User: The target is an NlpC/P60 domain-containing protein from Alphaproteobacteria.

Target sequence: MTSADPARVIAIARSWLGTPYHDQASLRDVGCDCLGLARGVWREVVGPEPFPIPPYSRDWGETGPREVLAEGARRMMIEVPPVEAGPGALVLFRMKPRAIAKHVGILTQPDTFLHAYERLGVIEEPFTPSWRRRIAFAFLFPQR

Starting minibinder: MSRSEELVELFKKIFRELVKEEGMSYLEAYKAMKKVISPKAWKELEKAVAEAVEELKREKRERQ

Modelled complex:
């Protein structure tokens, strides 16, 4: 499995800037959540999502030891160590101790990343050391 | 035309009217439609909204 061109991934991800936050949505310029941003980028970079995400399973993996998002991404994407995550990588952040890593971002430059943030929608902000330390898993988009 | 394609065209028409005639934002129009549309047709709604947004953006560029 070869990775997609990072420049293409970044351009597509940036086309989502300003999309309002809306839980369980994945509609560019209309609404998305953090997973919805990643899903939208996937559809444009790679193609149709390989399996549906049922609405009732949005709470799946919020508790317990199993990393269901990372496991799902591992089936579809190219996993790399977090220290090797560069521009174009999809990253999963662990936001709380003992929680699964479920907050999603896309690196755009060595010092910036894109994510959907509840009150702000899709924004690009500094990728500070604090954010980098929160990366639990990192992935590259596969080539179509 | 399939029933799915007919629903997409109907939903595009309604979404465009909510945005252009009622002055709703894209998110407002999407939420208003989703509230009254059966979950069985949400795939058609999402396709219609995505297509309508691209059409509306194109039309805005042409007016400028």
């Amino acid at each position: 499995m070869t990775s997609a061109d990072p420049a293409r991934v970044i351009a597509i991800a940036r086309s989502w800037l300003g999309t309002p936050y809306h839980d369980q949505a994945s509609l560019r310029d209309v609404g998305c959540d953090c997973l919805g941003l990643a899903r939208g980028v996937w559809r444009e970079v790679v193609g149709p999502e390989p399996f549906p995400i049922p609405p009732y399973s949005r709470d799946w993996g919020e508790t317990g030891p199993r990393e269901v998002l990372a496991e799902g991404a591992r089936r579809m994407m190219i996993e790399v160590p977090p220290v090797e995550a560069g521009p174009g990588a999809l990253v999963l952040f662990r936001m709380k101790p003992r929680a699964i890593a479920k907050h999603v971002g896309i690196l755009t430059q060595p010092d910036t990343f894109l994510h959907a943030y509840e009150r702000l929608g899709v924004i690009e902000e500094p990728f500070t050391p604090s954010w980098r330390r929160r990366i639990a898993f990192a992935f590259l988009f596969p080539q179509r | 035309m399939s029933r799915s394609e007919e629903l997409v065209e109907l939903f595009k028409k309604i979404f465009r009217e909510l945005v252009k005639e009622e002055g709703m934002s894209y998110l407002e129009a999407y939420k208003a439609m989703k509230k009254v549309i059966s979950p069985k047709a949400w795939k058609e709604l999402e396709k219609a909204v995505a297509e309508a947004v691209e059409e509306l953006k194109r039309e805005k560029r042409e007016r400028q």

All structures and binding outcomes here are predicted, and none is measured.

The first variant has binder replacements Y30F and V53N. Y30 rests against target L27 and V30, while V53 grazes target D29 and V30. What happens?

Model: It scores far below the starting design, which remains the current lead. No reliable binding pose emerges. Either losing the tyrosine hydroxyl or making position 53 polar could be responsible.

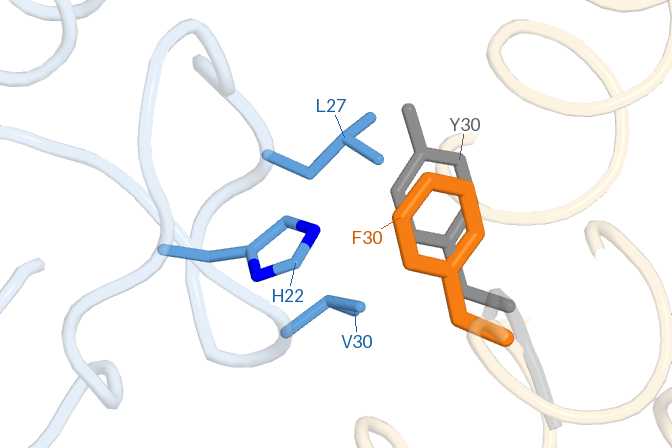
Y30F is shown with target H22, L27 and V30, with the old side chain gray, the new one orange and target residues blue. The close-ups each come from a single predicted structure, whose polar contacts are dashed; some don't hold up in repeat predictions, and the text doesn't count them.

User: What about E46M with V53R? Binder E46, on helix 3, lies against target L27.

Model: Predicted affinity decreases sharply, and the binder cannot be placed with confidence. Arginine may be too bulky at 53, though its effect is not separable from the methionine's.

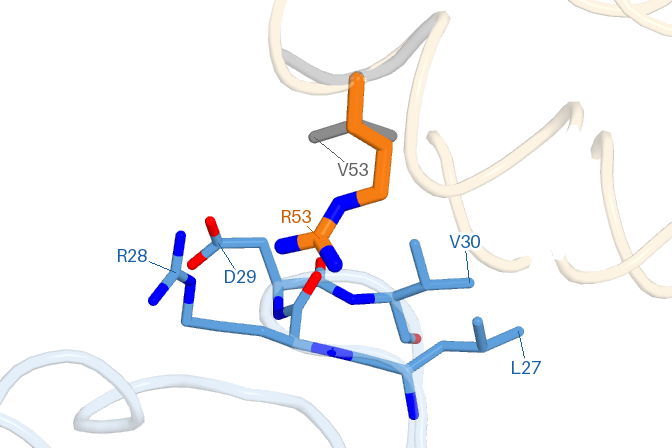
V53R is laid onto the earlier pose beside target L27, R28, D29 and V30.

User: And E46W with V53G, at those same positions?

Model: This is expected to be a weaker binder, again without a dependable pose. Tryptophan might crowd target L27, or glycine might loosen helix 3.

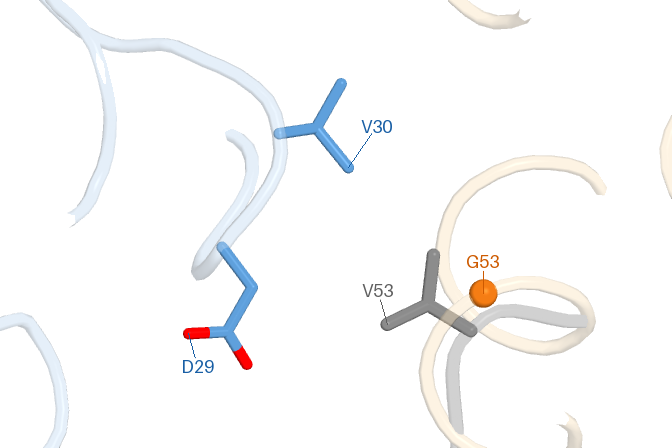
V53G is overlaid on the earlier pose near target D29 and V30.

User: Next come Y26H, E54W and K57N. Binder Y26 touches target D29 and V30, while E54 and K57 form salt bridges with target R28 and D29, respectively.

Model: The predicted loss is large, and the pose is uncertain. Neither new residue on helix 3 can make a salt bridge, a plausible cause, although the histidine may contribute.

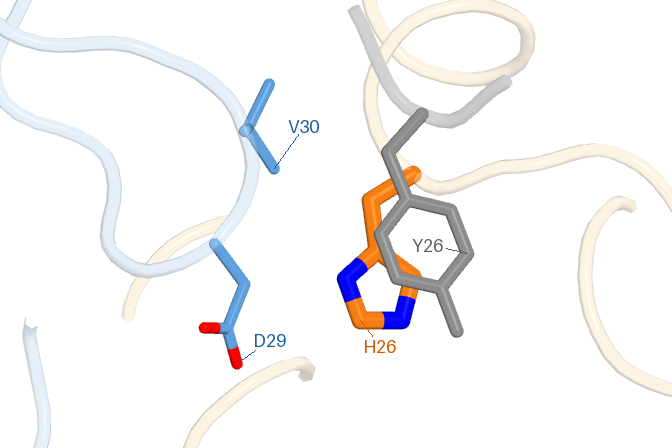
Y26H appears with target D29 and V30.

User: How about L7I with E54R? Binder L7 has no stable target contact, and E54 pairs with target R28.

Model: The variant scores below the current lead. Its placement is unreliable, but reversing the charge at 54 would probably turn attraction to target R28 into repulsion.

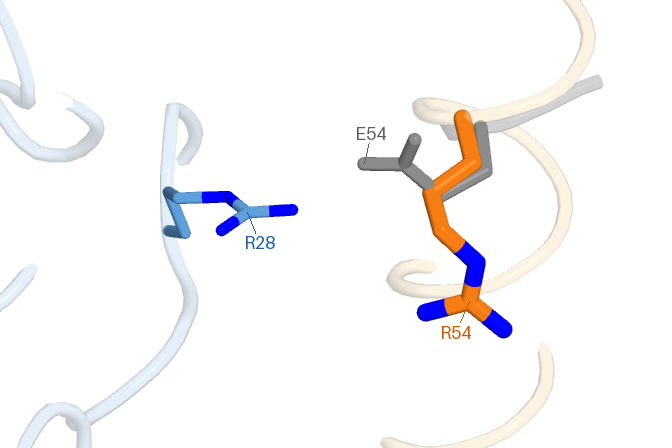
E54R is shown beside target R28.

User: What do A41E and K60E do? Neither binder A41, in a loop, nor K60, on helix 3, touches the target consistently.

Model: Together they bring a large predicted gain, and this variant becomes the current lead. Neither glutamate makes a lasting contact, so the contacts do not explain it.

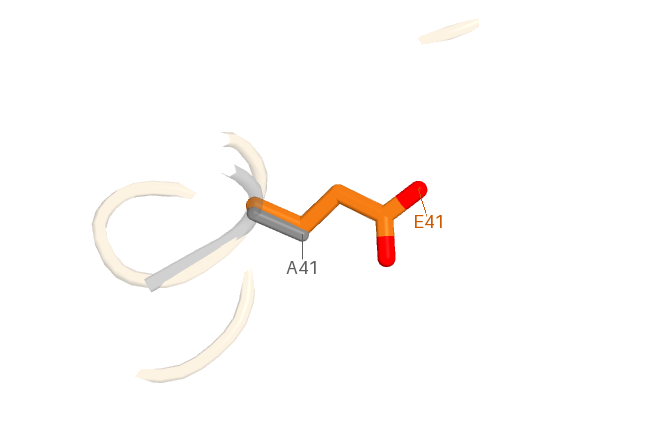
A41E is shown with no target residue close enough to draw.

User: Consider L27N and E54Q. Binder L27 sits against target H22 and V30, and E54 bridges to target R28.

Model: These are expected to reduce affinity greatly, leaving no trustworthy pose. Giving up a hydrophobic contact, a charge pair or both is the likely cost.

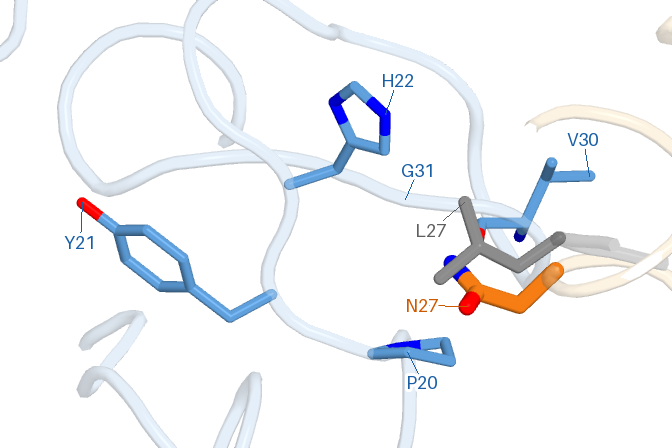
L27N appears among target P20, Y21, H22, V30 and G31.

User: What about E17A, W42Y and A50Q? Of the old binder residues, only A50 keeps any contact, brushing target L27.

Model: Predicted affinity increases, so all three enter the current lead. Q50 lies against target L27 and hydrogen-bonds to the backbone of target R28. Binder E54 and K57 also cease to sit near like charges. Glutamine's reach and amide group plausibly help, though the three replacements are not tested separately.

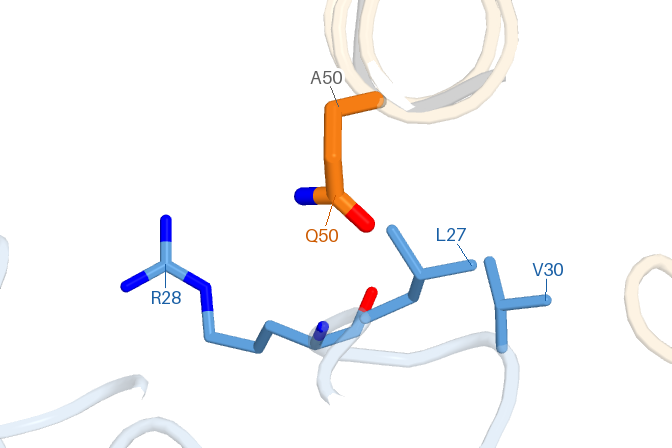
A50Q is shown with target L27, R28 and V30.

User: And L27T with K31T? On helix 2, binder L27 contacts target H22 and V30, and K31 leans on target H22.

Model: That pair scores far below the current lead. T27 gains a hydrogen bond to the backbone of target V30 but loses leucine's packing, and T31 hardly reaches target H22. The new bond apparently cannot make up for the shorter side chains.

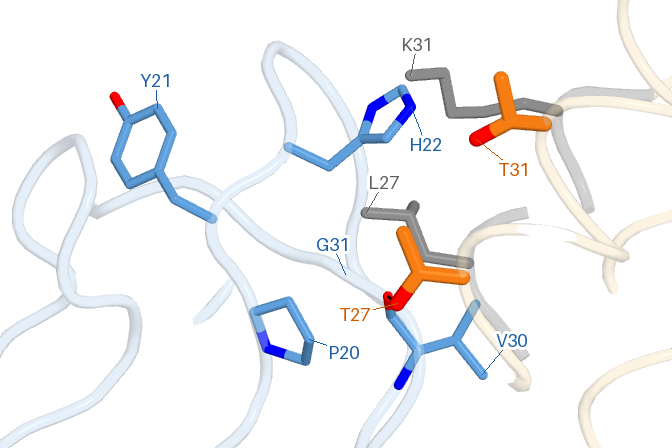
L27T and K31T appear with target P20, Y21, H22, V30 and G31.

User: How do Y26K and V49L fare? Binder Y26 covers target D29 and V30, and V49 also meets that valine.

Model: A much weaker binder is expected. K26 keeps only the contact with target V30, and L49 merely skims target L27 and V30. Binder E54 and K57 again approach like charges, suggesting a less favorable seating.

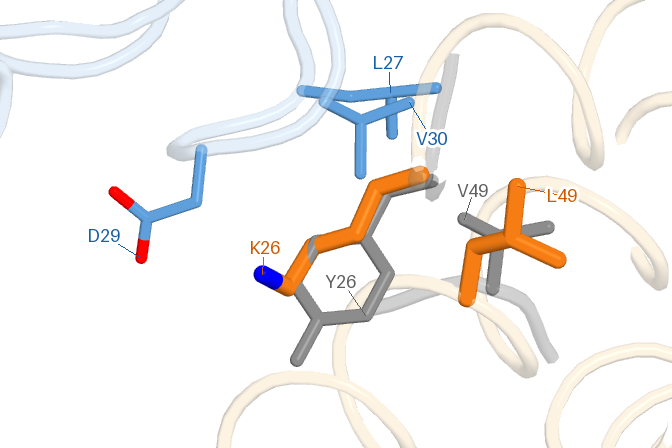
Y26K and V49L are shown with target L27, D29 and V30.

User: What about Q50M with V53E? Binder Q50 touches target L27 and bonds to the R28 backbone, while V53 grazes target D29 and V30.

Model: Predicted affinity decreases steeply, with no clear pose. Methionine cannot reproduce the amide's hydrogen bond, and glutamate may be repelled by target D29.

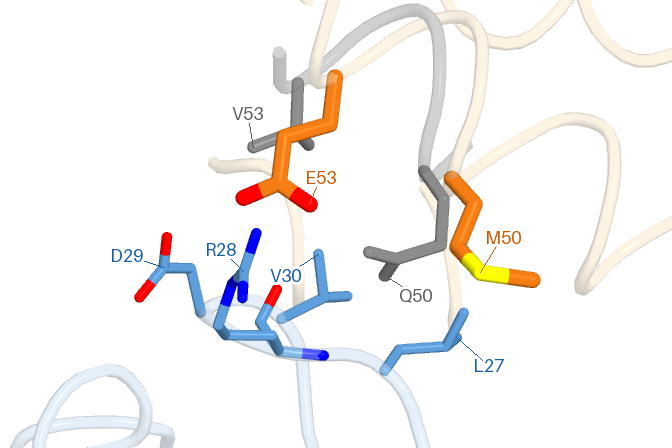
V53E and Q50M appear with target L27, R28, D29 and V30.

User: Now Y26N and K31I. Binder Y26 lies on target D29 and V30, and K31 on target H22.

Model: This variant scores above the current lead and takes its place. N26 hydrogen-bonds to the backbone of target D29 while still touching V30. I31 rests on target H22, and binder L27 now reaches target P20, although E54 comes near the like charge of target D29. The added bond and packing may together give a closer fit.

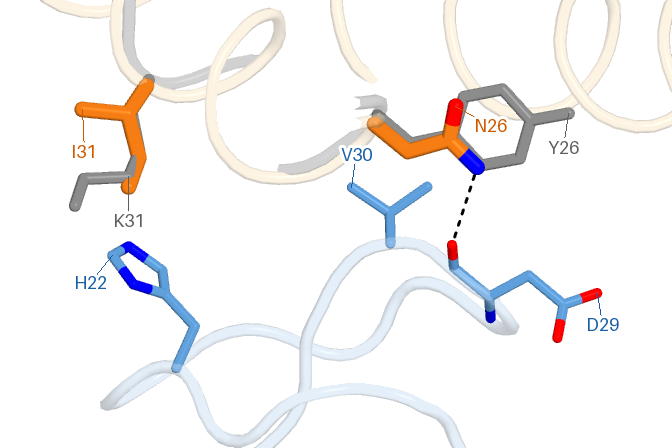
Y26N and K31I are shown with target H22, D29 and V30.

User: What follows from E41L and V53A? Binder E41 has no regular partner, and V53 lightly touches target D29 and V30.

Model: They are expected to enhance affinity, and both are carried forward. L41 makes no stable contact, A53 just brushes target V30, and binder E54 is no longer close to target D29. A small residue at 53 may ease the fit, but L41 could also matter.

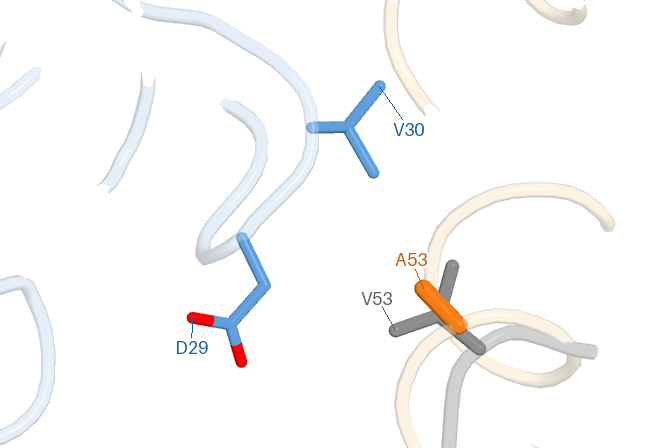
V53A appears near target D29 and V30.

User: Take Q50V, A53V and K57R. Binder Q50 bonds to the target R28 backbone, A53 grazes target V30, and K57 pairs with target D29.

Model: The result is a large predicted loss. V50 loses the hydrogen bond, and both valines make only glancing contacts. R57 keeps the salt bridge but approaches the positive charge of target R28. The missing bond and added repulsion may both count.

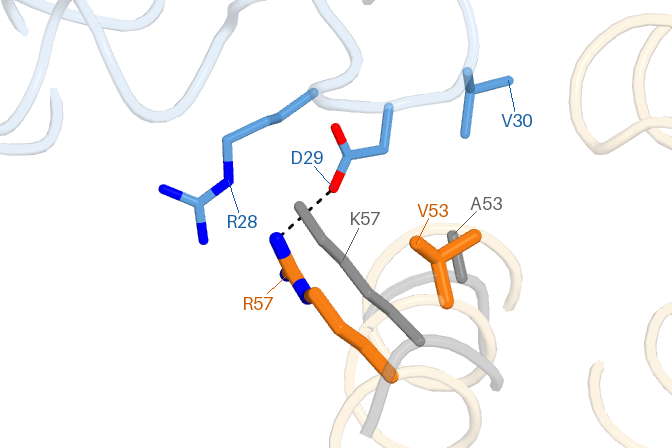
K57R and A53V are shown with target R28, D29 and V30.

User: And Y30R, E46Q and E54K? Binder Y30 contacts target L27 and V30, E46 touches target L27, and E54 pairs with target R28.

Model: It scores well below the current lead, a large drop with no dependable pose. Likely liabilities include losing an aromatic ring against hydrophobic residues and facing target R28 with a lysine.

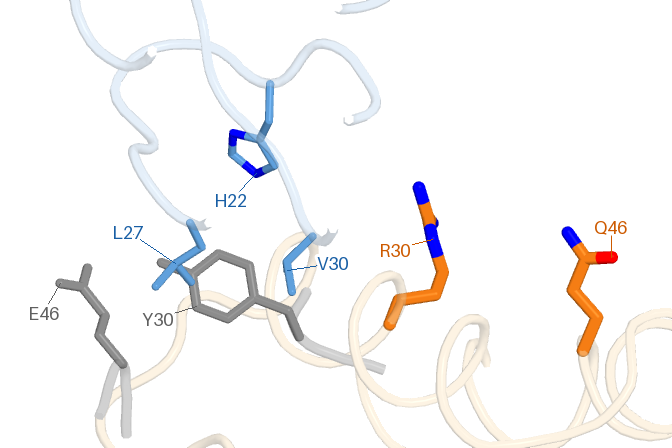
Y30R and E46Q appear with target H22, L27 and V30.

User: What about L27V with Q50W? Binder L27 spans target P20, H22 and V30, and Q50 bonds to the target R28 backbone.

Model: This is expected to be a far weaker binder, and its placement is uncertain. Valine may be too short to span that patch, while tryptophan may not fit where glutamine does.

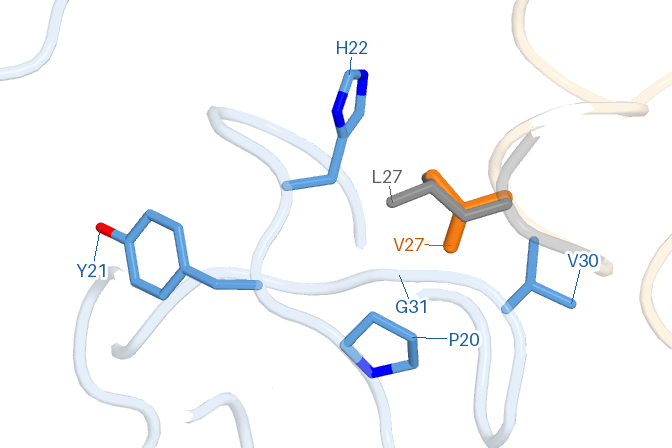
L27V is laid onto the earlier pose among target P20, Y21, H22, V30 and G31.

User: How about N26Y, V49A and Q50A? Binder N26 and Q50 bond to the target backbone, and N26 and V49 touch target V30.

Model: Predicted affinity decreases. Y26 lies against target D29 and V30, and K57 gains packing on target D29, but the alanines scarcely reach the target. Both backbone bonds and the salt bridge from binder E54 disappear, which probably outweighs the new contacts.

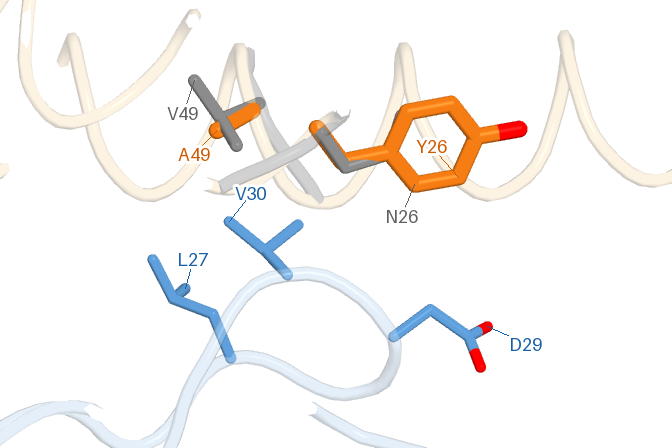
N26Y and V49A are shown with target L27, D29 and V30.

User: And V49Y with Q50F? Binder V49 sits on target V30, and Q50 bonds to the target R28 backbone.

Model: These are expected to reduce affinity substantially, and no reliable pose is found. The two rings may crowd the target loop, and phenylalanine's side chain cannot supply the hydrogen bond.

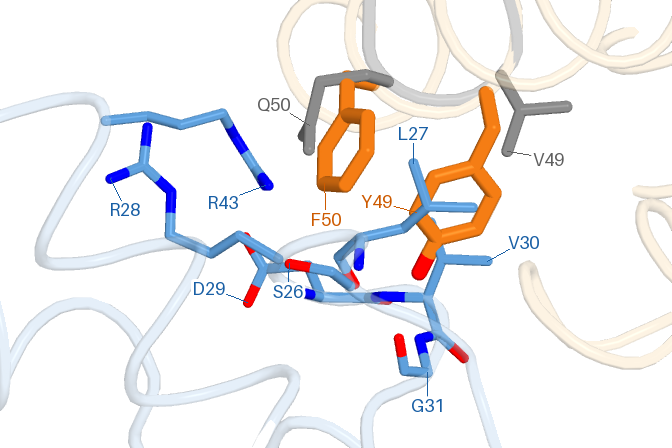
V49Y and Q50F are overlaid on the earlier pose near target S26 through G31 and R43.

User: What about E6R and E9A? Both old residues are on binder helix 1, without persistent target contacts.

Model: Predicted affinity is essentially unchanged, and the current lead stays. Neither new residue engages the target, which may be why the charge changes are tolerated.

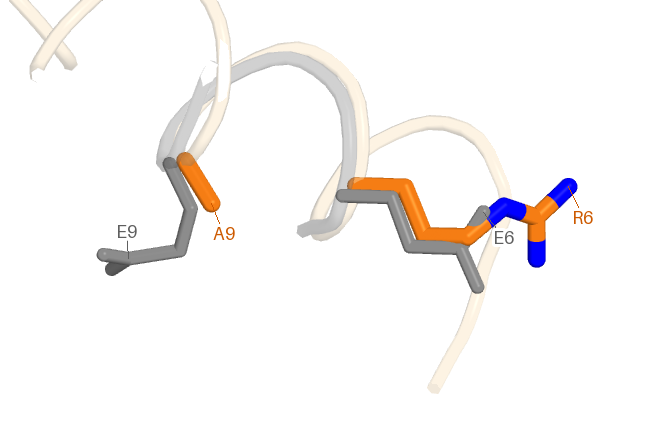
E6R and E9A are shown with no target residue near enough to draw.

User: Which design is best overall?

Model: The one carrying E17A, Y26N, K31I, A41L, W42Y, A50Q, V53A and K60E. It scores far above the start and has a confidently predicted interface.

Its sequence: MSRSEELVELFKKIFRALVKEEGMSNLEAYIAMKKVISPKLYKELEKAVQEAAEELKREERERQ

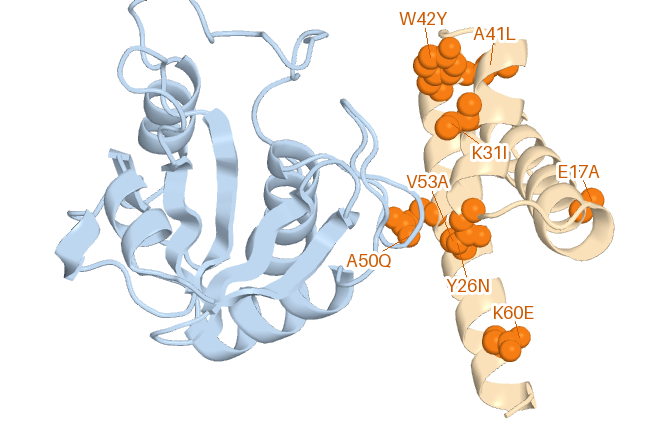
The final complex shows the target in pale blue and the binder in pale orange, with side chains that differ from the start as orange spheres.

User: What does this target want from a binder?

Model: The predictions favor two helices fitted against target loop residues P20 to H22 and L27 to V30. For packing, they favor binder leucine at 27 across target P20, H22 and V30, tyrosine at 30 against target L27 and V30, and a compact valine at 49 on target V30. Binder I31 adds contact with target H22, and E46 with target L27.

Around that patch, the favored binder has amides at 26 and 50 that bond to the backbone of target D29 and R28, respectively. It also has matching charges, with E54 facing target R28 and K57 facing target D29, and a small alanine at 53.

The predictions disfavor variants that shorten binder L27, replace Y30, remove the negative charge at 54, give up the amide at 50, or put bulky or charged residues at 49 or 53. Because every variant combines replacements, these preferences for individual positions remain inferences.